Student: The target is a molybdopterin dinucleotide-binding domain-containing protein from a Candidatus Lokiarchaeota archaeon, possibly just one domain: MKMNLCTVRMIDNDQAREYAFGDEKSLKEKLAVGFINPQDFEEIGLVPSLNIKLTTEFGEVVLANKRDETIPKGTILVPISIWANQLTGVKNDELFYKGFAVDVVGTRDKILEFKDLINKIKKE

The starting design is a 65-residue minibinder: DYLEELFKEAKTEQAIFRAISVWAAQNGGRTKKTLEEVIRFLERKKISKSKIRIARKIVRLLLNQ

Co-folded model of the target and the binder:
């Protein structure tokens, strides 16, 4: 399903503390998540046990999903992180981080751990 | 240190952009301080001048976001 990607800064004291003092599991649980409207959840054909695979022109990533009624239909909201950065990029001196197309499908694939994602980035 | 290796192996602007994201994640999040500090890190590690120039551009774009 084609959606509009929006990545957002989730700045609060807890997130700053987790970058400094948290572990990789806590970061993944908070940041490797896409927030979607319940109607889009149903339209994609998701169930609570499925992850989502997001694909843009810059790359792809597997995230957890969380239903949130405050998210507009047609938009998926992703916290800025090393996971979200797989979907974003720089092209023609412009940062692409929100307001552009993302393909979203259900998947049984697992979300990469922090260190596995770093290793993927190294190979690029 | 894997951060130094990550920047040394990065061959494209997109790879440098992703390396900066990893830097921020390891150094307290994506803040003005951490984004400016990555440039000093690259200079200390003697990363190539061309990569540092690209990194400065990316940091500027991120700070204007």
């Amino acid at each position: 399903m084609k959606m509009n990607l929006c990545t957002v800064r989730m700045i609060d004291n807890d997130q700053a503390r987790e970058y400094a003092f948290g572990d990789e599991k806590s970061l993944k649980e908070k940041l490797a998540v896409g927030f979607i409207n319940p109607q889009d959840f149903e339209e994609i054909g998701l169930v609570p046990s499925l992850n989502i695979k997001l694909t843009t022109e810059f790359g792809e990533v597997v995230l957890a999903n969380k239903r949130d009624e405050t998210i507009p239909k047609g938009t998926i909201l992703v916290p800025i992180s090393i996971w979200a950065n797989q979907l974003t990029g720089v092209k023609n001196d412009e940062l692409f981080y929100k307001g552009f197309a993302v393909d979203v499908v259900g998947t049984r694939d697992k979300i990469l751990e922090f260190k596995d994602l770093i290793n993927k980035i190294k190979k690029e | 240190d894997y951060l130094e290796e990550l920047f040394k192996e990065a061959k494209t602007e997109q790879a440098i952009f992703r390396a900066i994201s990893v830097w921020a994640a390891q150094n307290g999040g994506r803040t003005k301080k951490t984004l400016e500090e990555v440039i000093r890190f690259l200079e200390r590690k003697k990363i190539s001048k061309s990569k540092i120039r690209i990194a400065r551009k990316i940091v500027r774009l991120l700070l204007n976001q």

Where does it sit?

Tutor: Its second helix lies along the target's Asn85 to Val90. Its first helix meets target Ile118, Ile121 and Lys122, and its C-terminal end reaches target Asp93, Leu95 and Tyr97. All structures and outcomes here are computed, not measured in an assay.

Student: Is binding preserved with Glu9→Ala + Phe17→Trp + Arg18→Lys?

Tutor: Preserved and improved, by prediction. Trp17 covers much the same surface as Phe, adds a hydrogen bond to target Thr88 and reaches target Tyr97. Ala9 settles against target Lys122. Lys18 keeps the salt bridge to target Glu124 but loses arginine's hydrogen bonds to the target backbone. The larger ring may help, though no substitution is isolated. All three carry forward.

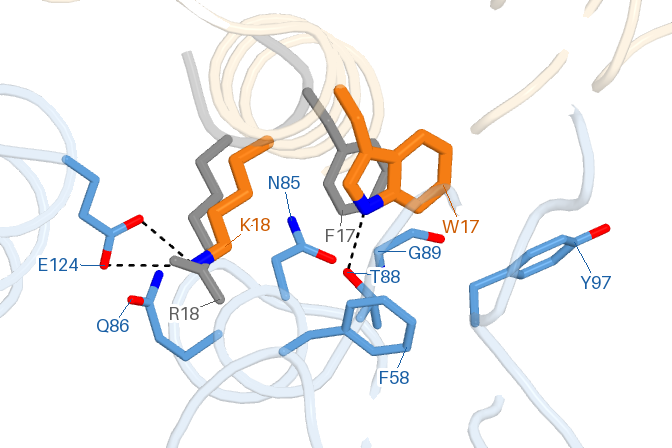
Phe17→Trp and Arg18→Lys near target Thr88, Tyr97 and Glu124, with old side chains gray, new ones orange and target residues blue. Each close-up shows one of several predicted models, with close polar atoms joined by dashes; only those that persist from model to model count as bonds in the text.

Student: Does Lys18→Leu + Leu61→Asn tend to improve or spoil binding?

Tutor: It is predicted to spoil it badly, leaving no reliable bound arrangement. Leucine cannot form the salt bridge to target Glu124, and asparagine puts a polar group beside target Leu95. Either could be responsible.

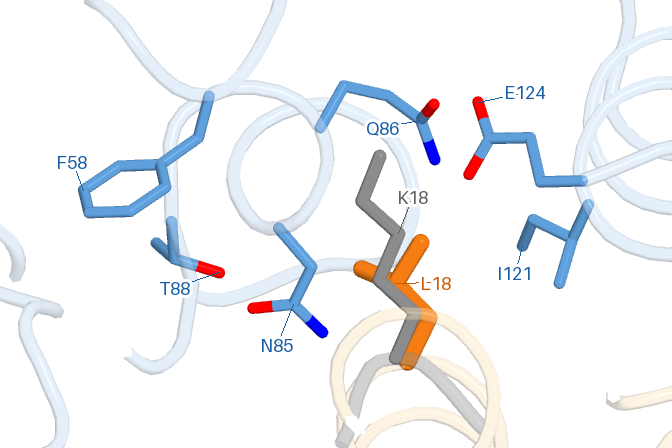
Lys18→Leu near target Gln86, Ile121 and Glu124.

Student: Any binding penalty from Glu5→Leu + Ala24→Ile + Gly28→Glu?

Tutor: Yes, a large predicted penalty, and again the binder's placement is uncertain. Leu5 gives up the salt bridge to target Lys122. The other two add bulk where small residues just graze target Arg9, so crowding is also possible.

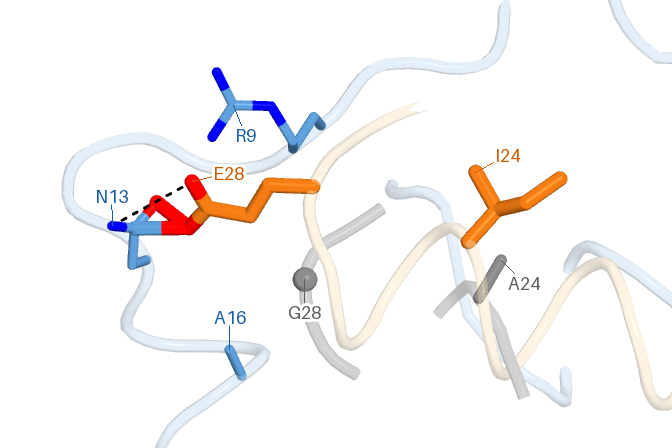
Gly28→Glu and Ala24→Ile near target Arg9, Asn13 and Ala16.

Student: Does Ala25→Leu impair binding?

Tutor: No, it improves predicted binding. Alanine hardly reaches the target, whereas leucine rests against its Ile80, Ser81 and Ile82, probably filling spare room on a largely hydrophobic patch. Leu25 joins the best design so far.

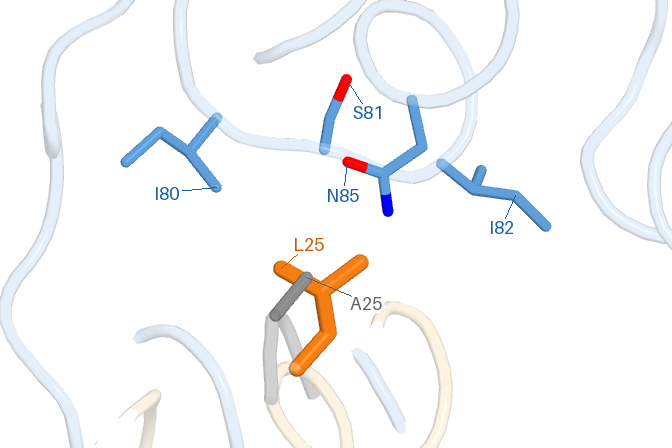
Ala25→Leu near target Ile80, Ser81 and Ile82.

Student: Is binding preserved with Ala9→Pro + Glu13→Val?

Tutor: No, predicted binding is greatly reduced. Val13 keeps contact with target Val90 and removes a negative charge near target Asp93, which looks harmless. But Pro9 nearly loses target Lys122, and proline may distort the first helix.

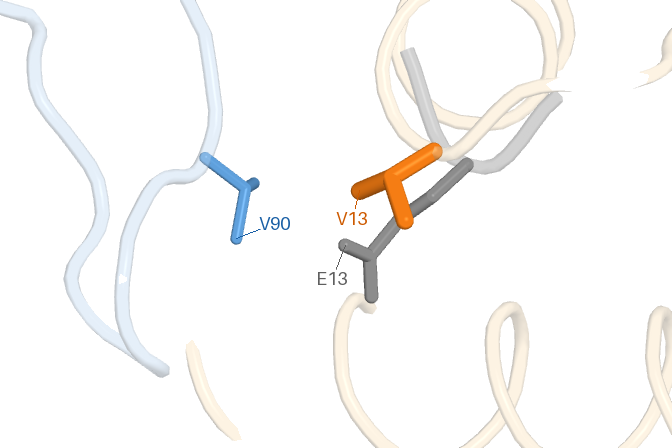
Glu13→Val beside target Val90.

Student: Does Ala9→Ser + Gln14→Asn + Lys18→Leu help or hurt?

Tutor: It is expected to hurt severely. Ser9 only brushes target Lys122. Asn14 keeps the hydrogen bond to the target's Val90 backbone but drops the one to Thr88. Leu18 touches target Asn85 and Ile121 but forfeits the Glu124 salt bridge. Both designs with Leu18 fare poorly, suggesting that the charge matters.

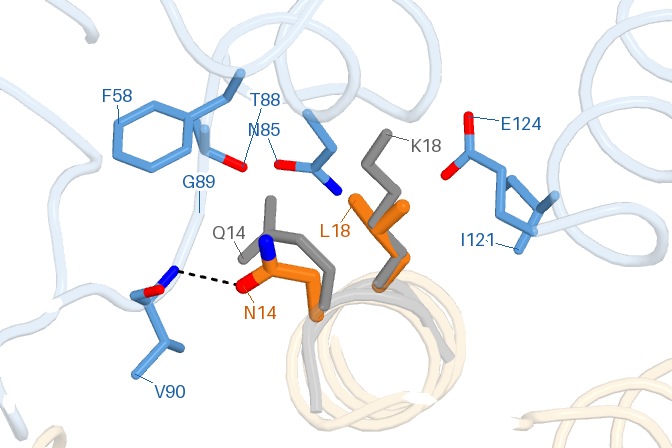
Lys18→Leu and Gln14→Asn near target Thr88, Val90 and Glu124.

Student: Any penalty from Glu5→Arg + Gln14→Ile?

Tutor: Yes, a heavy one in the model. Arg5 replaces attraction to target Lys122 with a like charge. Ile14 has no side-chain group to hydrogen bond with the target backbone at Thr88 and Val90. Both changes plausibly contribute.

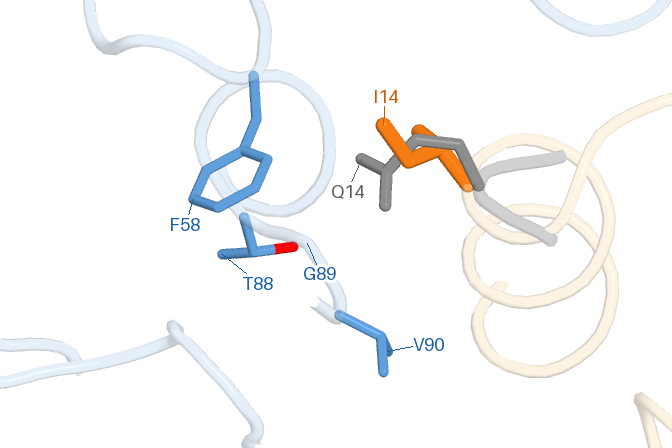
Gln14→Ile near target Phe58, Thr88 and Val90.

Student: Does Ser21→Tyr impair binding?

Tutor: No, computed binding improves. Serine touches only target Asn85. Tyrosine keeps that contact, extends to target Ile80 and hydrogen bonds to the target's Ser81 backbone, while the binder's Lys18 gains contact with Asn85. The ring seems to fill surface that serine leaves open. Tyr21 is kept.

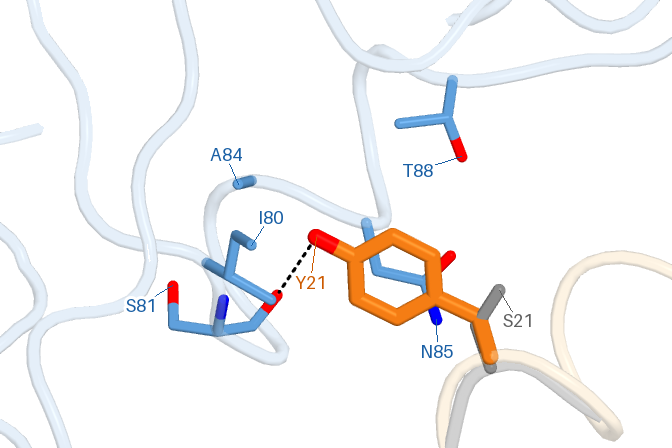
Ser21→Tyr near target Ile80, Ser81 and Asn85.

Student: Is binding preserved with Tyr21→Ser + Arg30→Pro + Leu62→Met?

Tutor: No, it falls sharply in the prediction. Ser21 undoes the previous gain, losing target Ile80 and Ser81. Pro30 and Met62 both lose target Tyr97, although Met62 still meets target Leu95. The missing ring probably explains part of the drop.

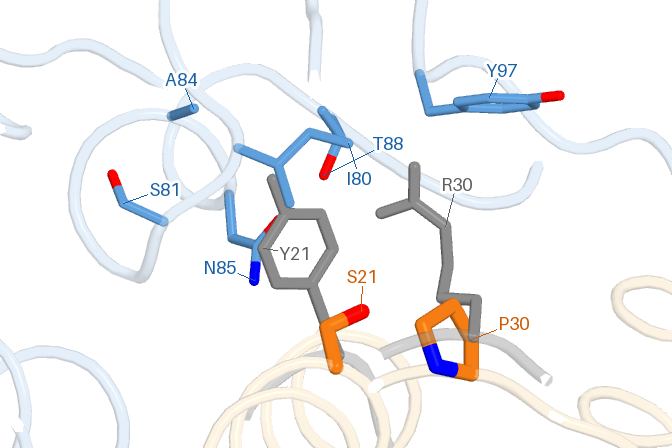
Tyr21→Ser and Arg30→Pro near target Ile80, Asn85 and Tyr97.

Student: Does Ala9→Met + Leu25→Phe tend to improve or spoil binding?

Tutor: It tends to spoil modelled binding. Met9 touches target Lys122 as alanine does. Phe25 trades the target's Tyr19 and Ile82 for its Arg9, Ile11 and Leu31. The ring may fit this spot less well than leucine, but Met9 cannot be excluded.

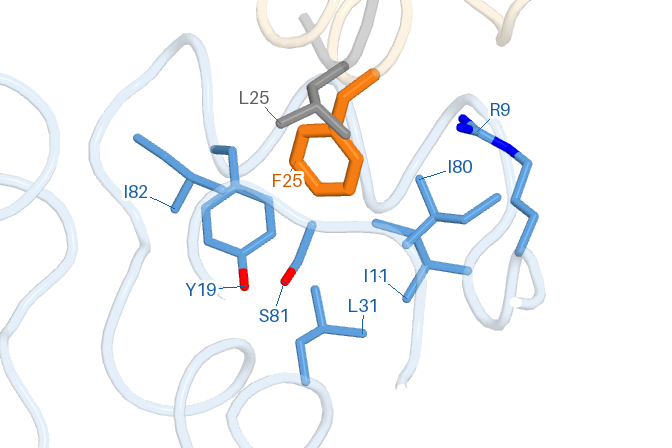
Leu25→Phe among target Ile11, Tyr19, Leu31 and Ile82.

Student: Any penalty from Gln14→Asn + Leu62→Met?

Tutor: None; it's a predicted bonus. Asn14 retains the hydrogen bond to the target's Val90 backbone but loses Thr88. Met62 stays against target Leu95 and leaves Tyr97, which gains a hydrogen bond from the binder's Arg30. These contacts don't clearly explain the improvement. Both substitutions carry forward, although each appears earlier in a losing combination.

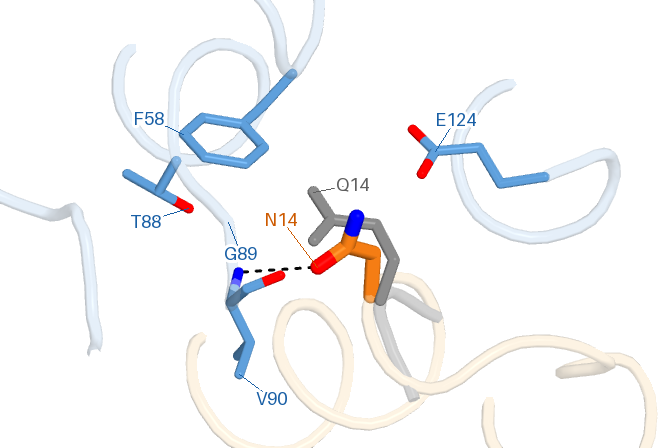
Gln14→Asn near target Thr88, Gly89 and Val90.

Student: Does Ala15→Glu + Leu61→Ile impair binding?

Tutor: Yes, predicted binding is strongly impaired. Ile61 keeps leucine's partners, target Asp93 and Leu95. Glu15 brings a negative charge near target Glu124, and the binder's Lys18 loses contacts with target Gln86, Ile121 and Glu124. The new acid may disturb that lysine, though this isn't isolated.

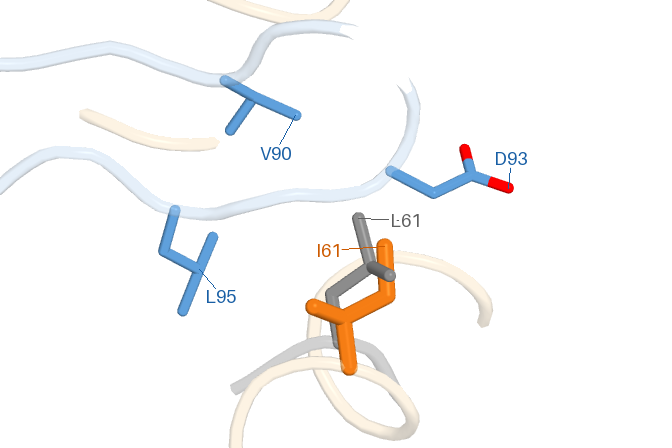
Leu61→Ile near target Val90, Asp93 and Leu95.

Student: Is binding preserved with Lys8→Arg + Gln26→Glu + Lys46→Gly?

Tutor: Yes, essentially preserved in the prediction. Binder positions 8 and 46 make no lasting target contact before or after. Glu26 leaves target Ala20 and skims target Tyr19 and Phe114, so it seems peripheral. With no gain, none is kept.

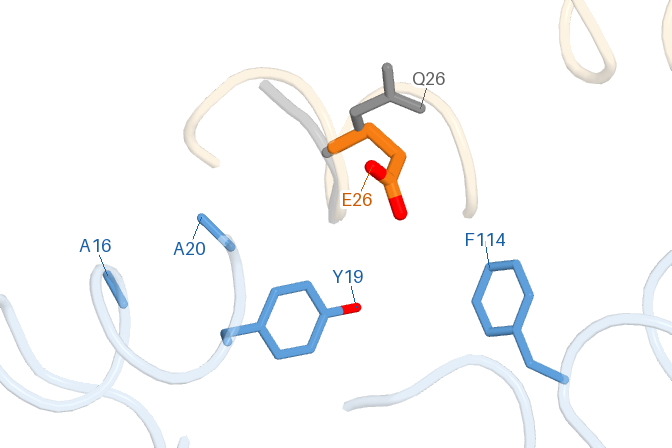
Gln26→Glu near target Tyr19, Ala20 and Phe114.

Student: Does Asn14→Gly + Leu61→Tyr help or hurt?

Tutor: It is predicted to hurt greatly, with no dependable placement of the binder. Glycine removes the amide that bonds to the target's Val90 backbone and may loosen the helix. Tyrosine may be too bulky beside target Asp93 and Leu95.

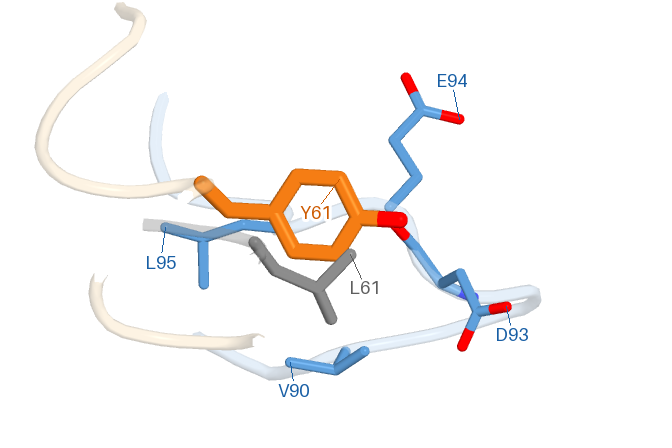
Leu61→Tyr near target Val90, Asp93 and Leu95.

Student: Any penalty from Tyr2→Trp?

Tutor: None predicted, and no bonus either. Both rings lie against target Phe114 and Ile118, so the larger one apparently adds little. Tyr2 stays.

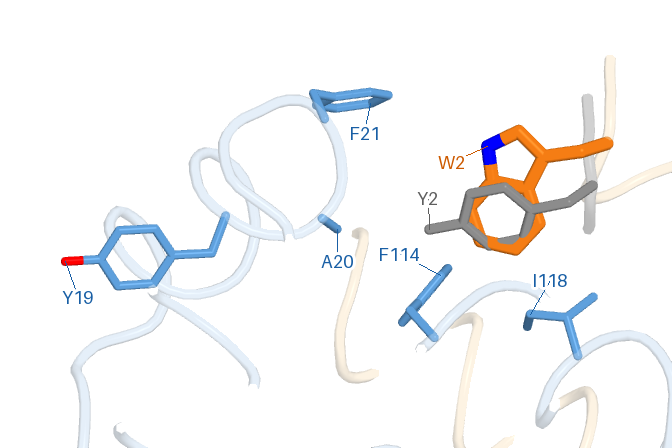
Tyr2→Trp beside target Phe114 and Ile118.

Student: Does Leu25→Tyr + Arg30→Lys impair binding?

Tutor: Yes, the expected loss is large. Lys30 still hydrogen bonds to target Tyr97. Tyr25 leaves the target's Tyr19 and Ser81 for its Arg9 and Gln15, and the binder's Lys18 loses hydrogen bonds to the target backbone. As with phenylalanine, a ring at 25 may fit poorly and shift the helix.

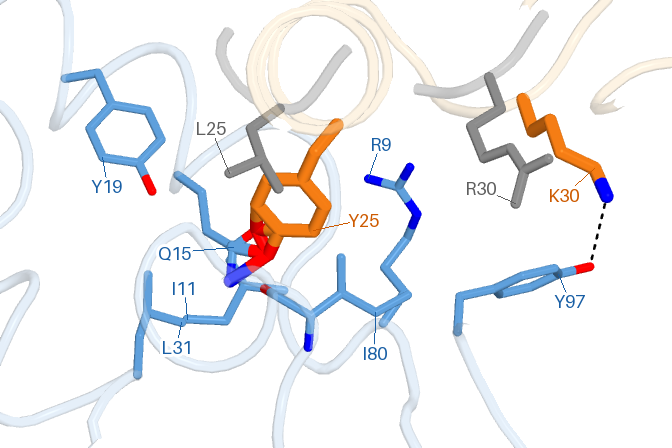
Leu25→Tyr and Arg30→Lys near target Arg9, Gln15, Tyr19 and Tyr97.

Student: Is binding preserved with Arg30→Leu?

Tutor: Yes, computed binding is about the same. Leucine gives up the hydrogen bond to target Tyr97 and scarcely reaches it, while the binder's Met62 picks up contact there. That bond therefore looks dispensable, but without a gain Arg30 remains.

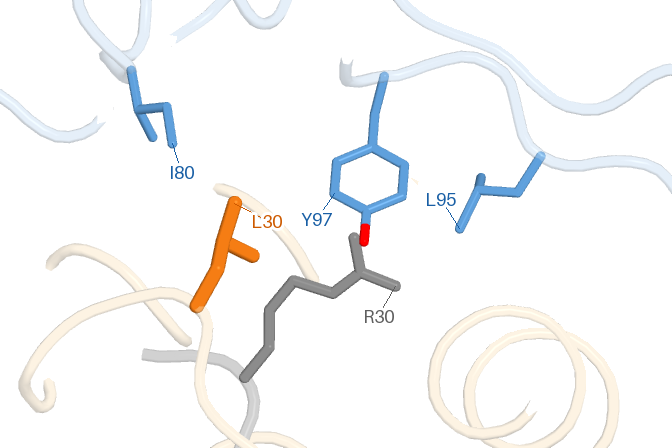
Arg30→Leu near target Ile80, Leu95 and Tyr97.

Student: Does Asn14→Gln + Trp17→Tyr + Tyr21→Ser tend to improve or spoil binding?

Tutor: It tends to spoil predicted binding. Gln14 still bonds to the target's Val90 backbone. Tyr17 keeps the hydrogen bond to target Thr88 but falls short of Tyr97. Ser21 hydrogen bonds to target Asn85 but loses Ile80. Reduced aromatic coverage is a plausible cause, consistent with the earlier gain from Tyr21 alone.

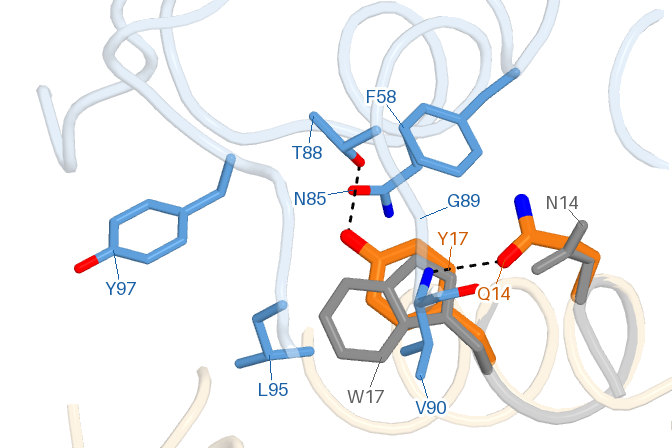
Trp17→Tyr and Asn14→Gln near target Thr88, Val90 and Tyr97.

Student: Any penalty from Gln65→Trp?

Tutor: Yes, a penalty is predicted. Glutamine touches target Leu95 and hydrogen bonds to its backbone. Tryptophan instead lies against target Tyr97, which loses its bond to the binder's Arg30. Since that bond seems dispensable, losing Leu95 is the likelier cost.

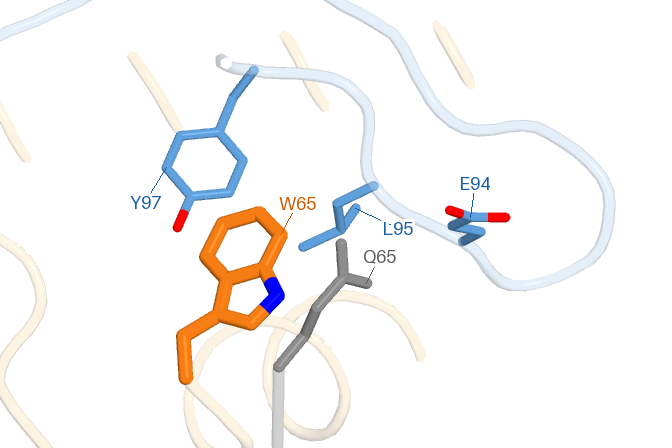
Gln65→Trp near target Leu95 and Tyr97.

Student: Which design is best overall?

Tutor: The one reached at the Gln14→Asn + Leu62→Met step, which also carries Glu9→Ala, Phe17→Trp, Arg18→Lys, Ser21→Tyr and Ala25→Leu. Its predicted binding is far better than the start's, and its modelled interface is confident.

Its sequence is: DYLEELFKAAKTENAIWKAIYVWALQNGGRTKKTLEEVIRFLERKKISKSKIRIARKIVRLMLNQ

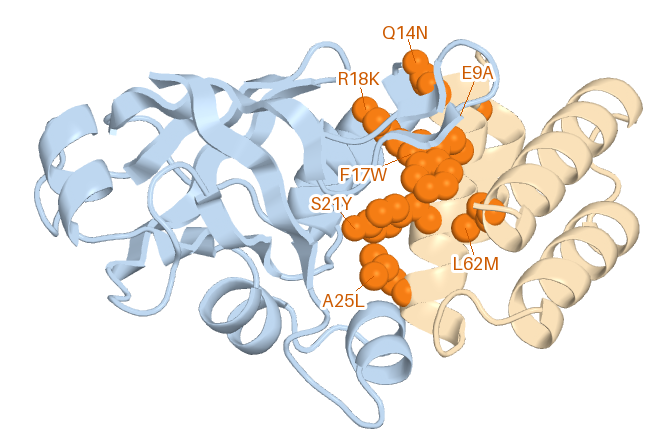
The final complex, with the target pale blue, the binder pale orange and side chains that differ from the start as orange spheres.

Student: So what does this target want from a binder?

Tutor: The predictions favor a second helix with side chains sized to the surface. The clearest evidence, from single substitutions, is for tyrosine at binder position 21 against target Ile80 and Asn85, and leucine at 25 against target Ile80 and Ser81. Combined substitutions point to tryptophan at 17 across the target's Thr88 to Val90, Leu95 and Tyr97, a positive charge at 18 for target Glu124, and an amide at 14 for the target's Val90 backbone.

Around that helix, they favor an acid at binder position 5 for target Lys122, alanine at 9, and Leu61, Met62 and Gln65 around target Leu95. Binder positions 2, 8, 26, 30 and 46 tolerate at least some change.

They disfavor tryptophan at 65 and serine at 21. Less certainly, because other substitutions come with them, they argue against rings at 25, proline at 9, extra bulk at 24 and 28, replacing Leu61, losing the charge at 18 or the amide at 14, and like charges beside target Lys122 or Glu124.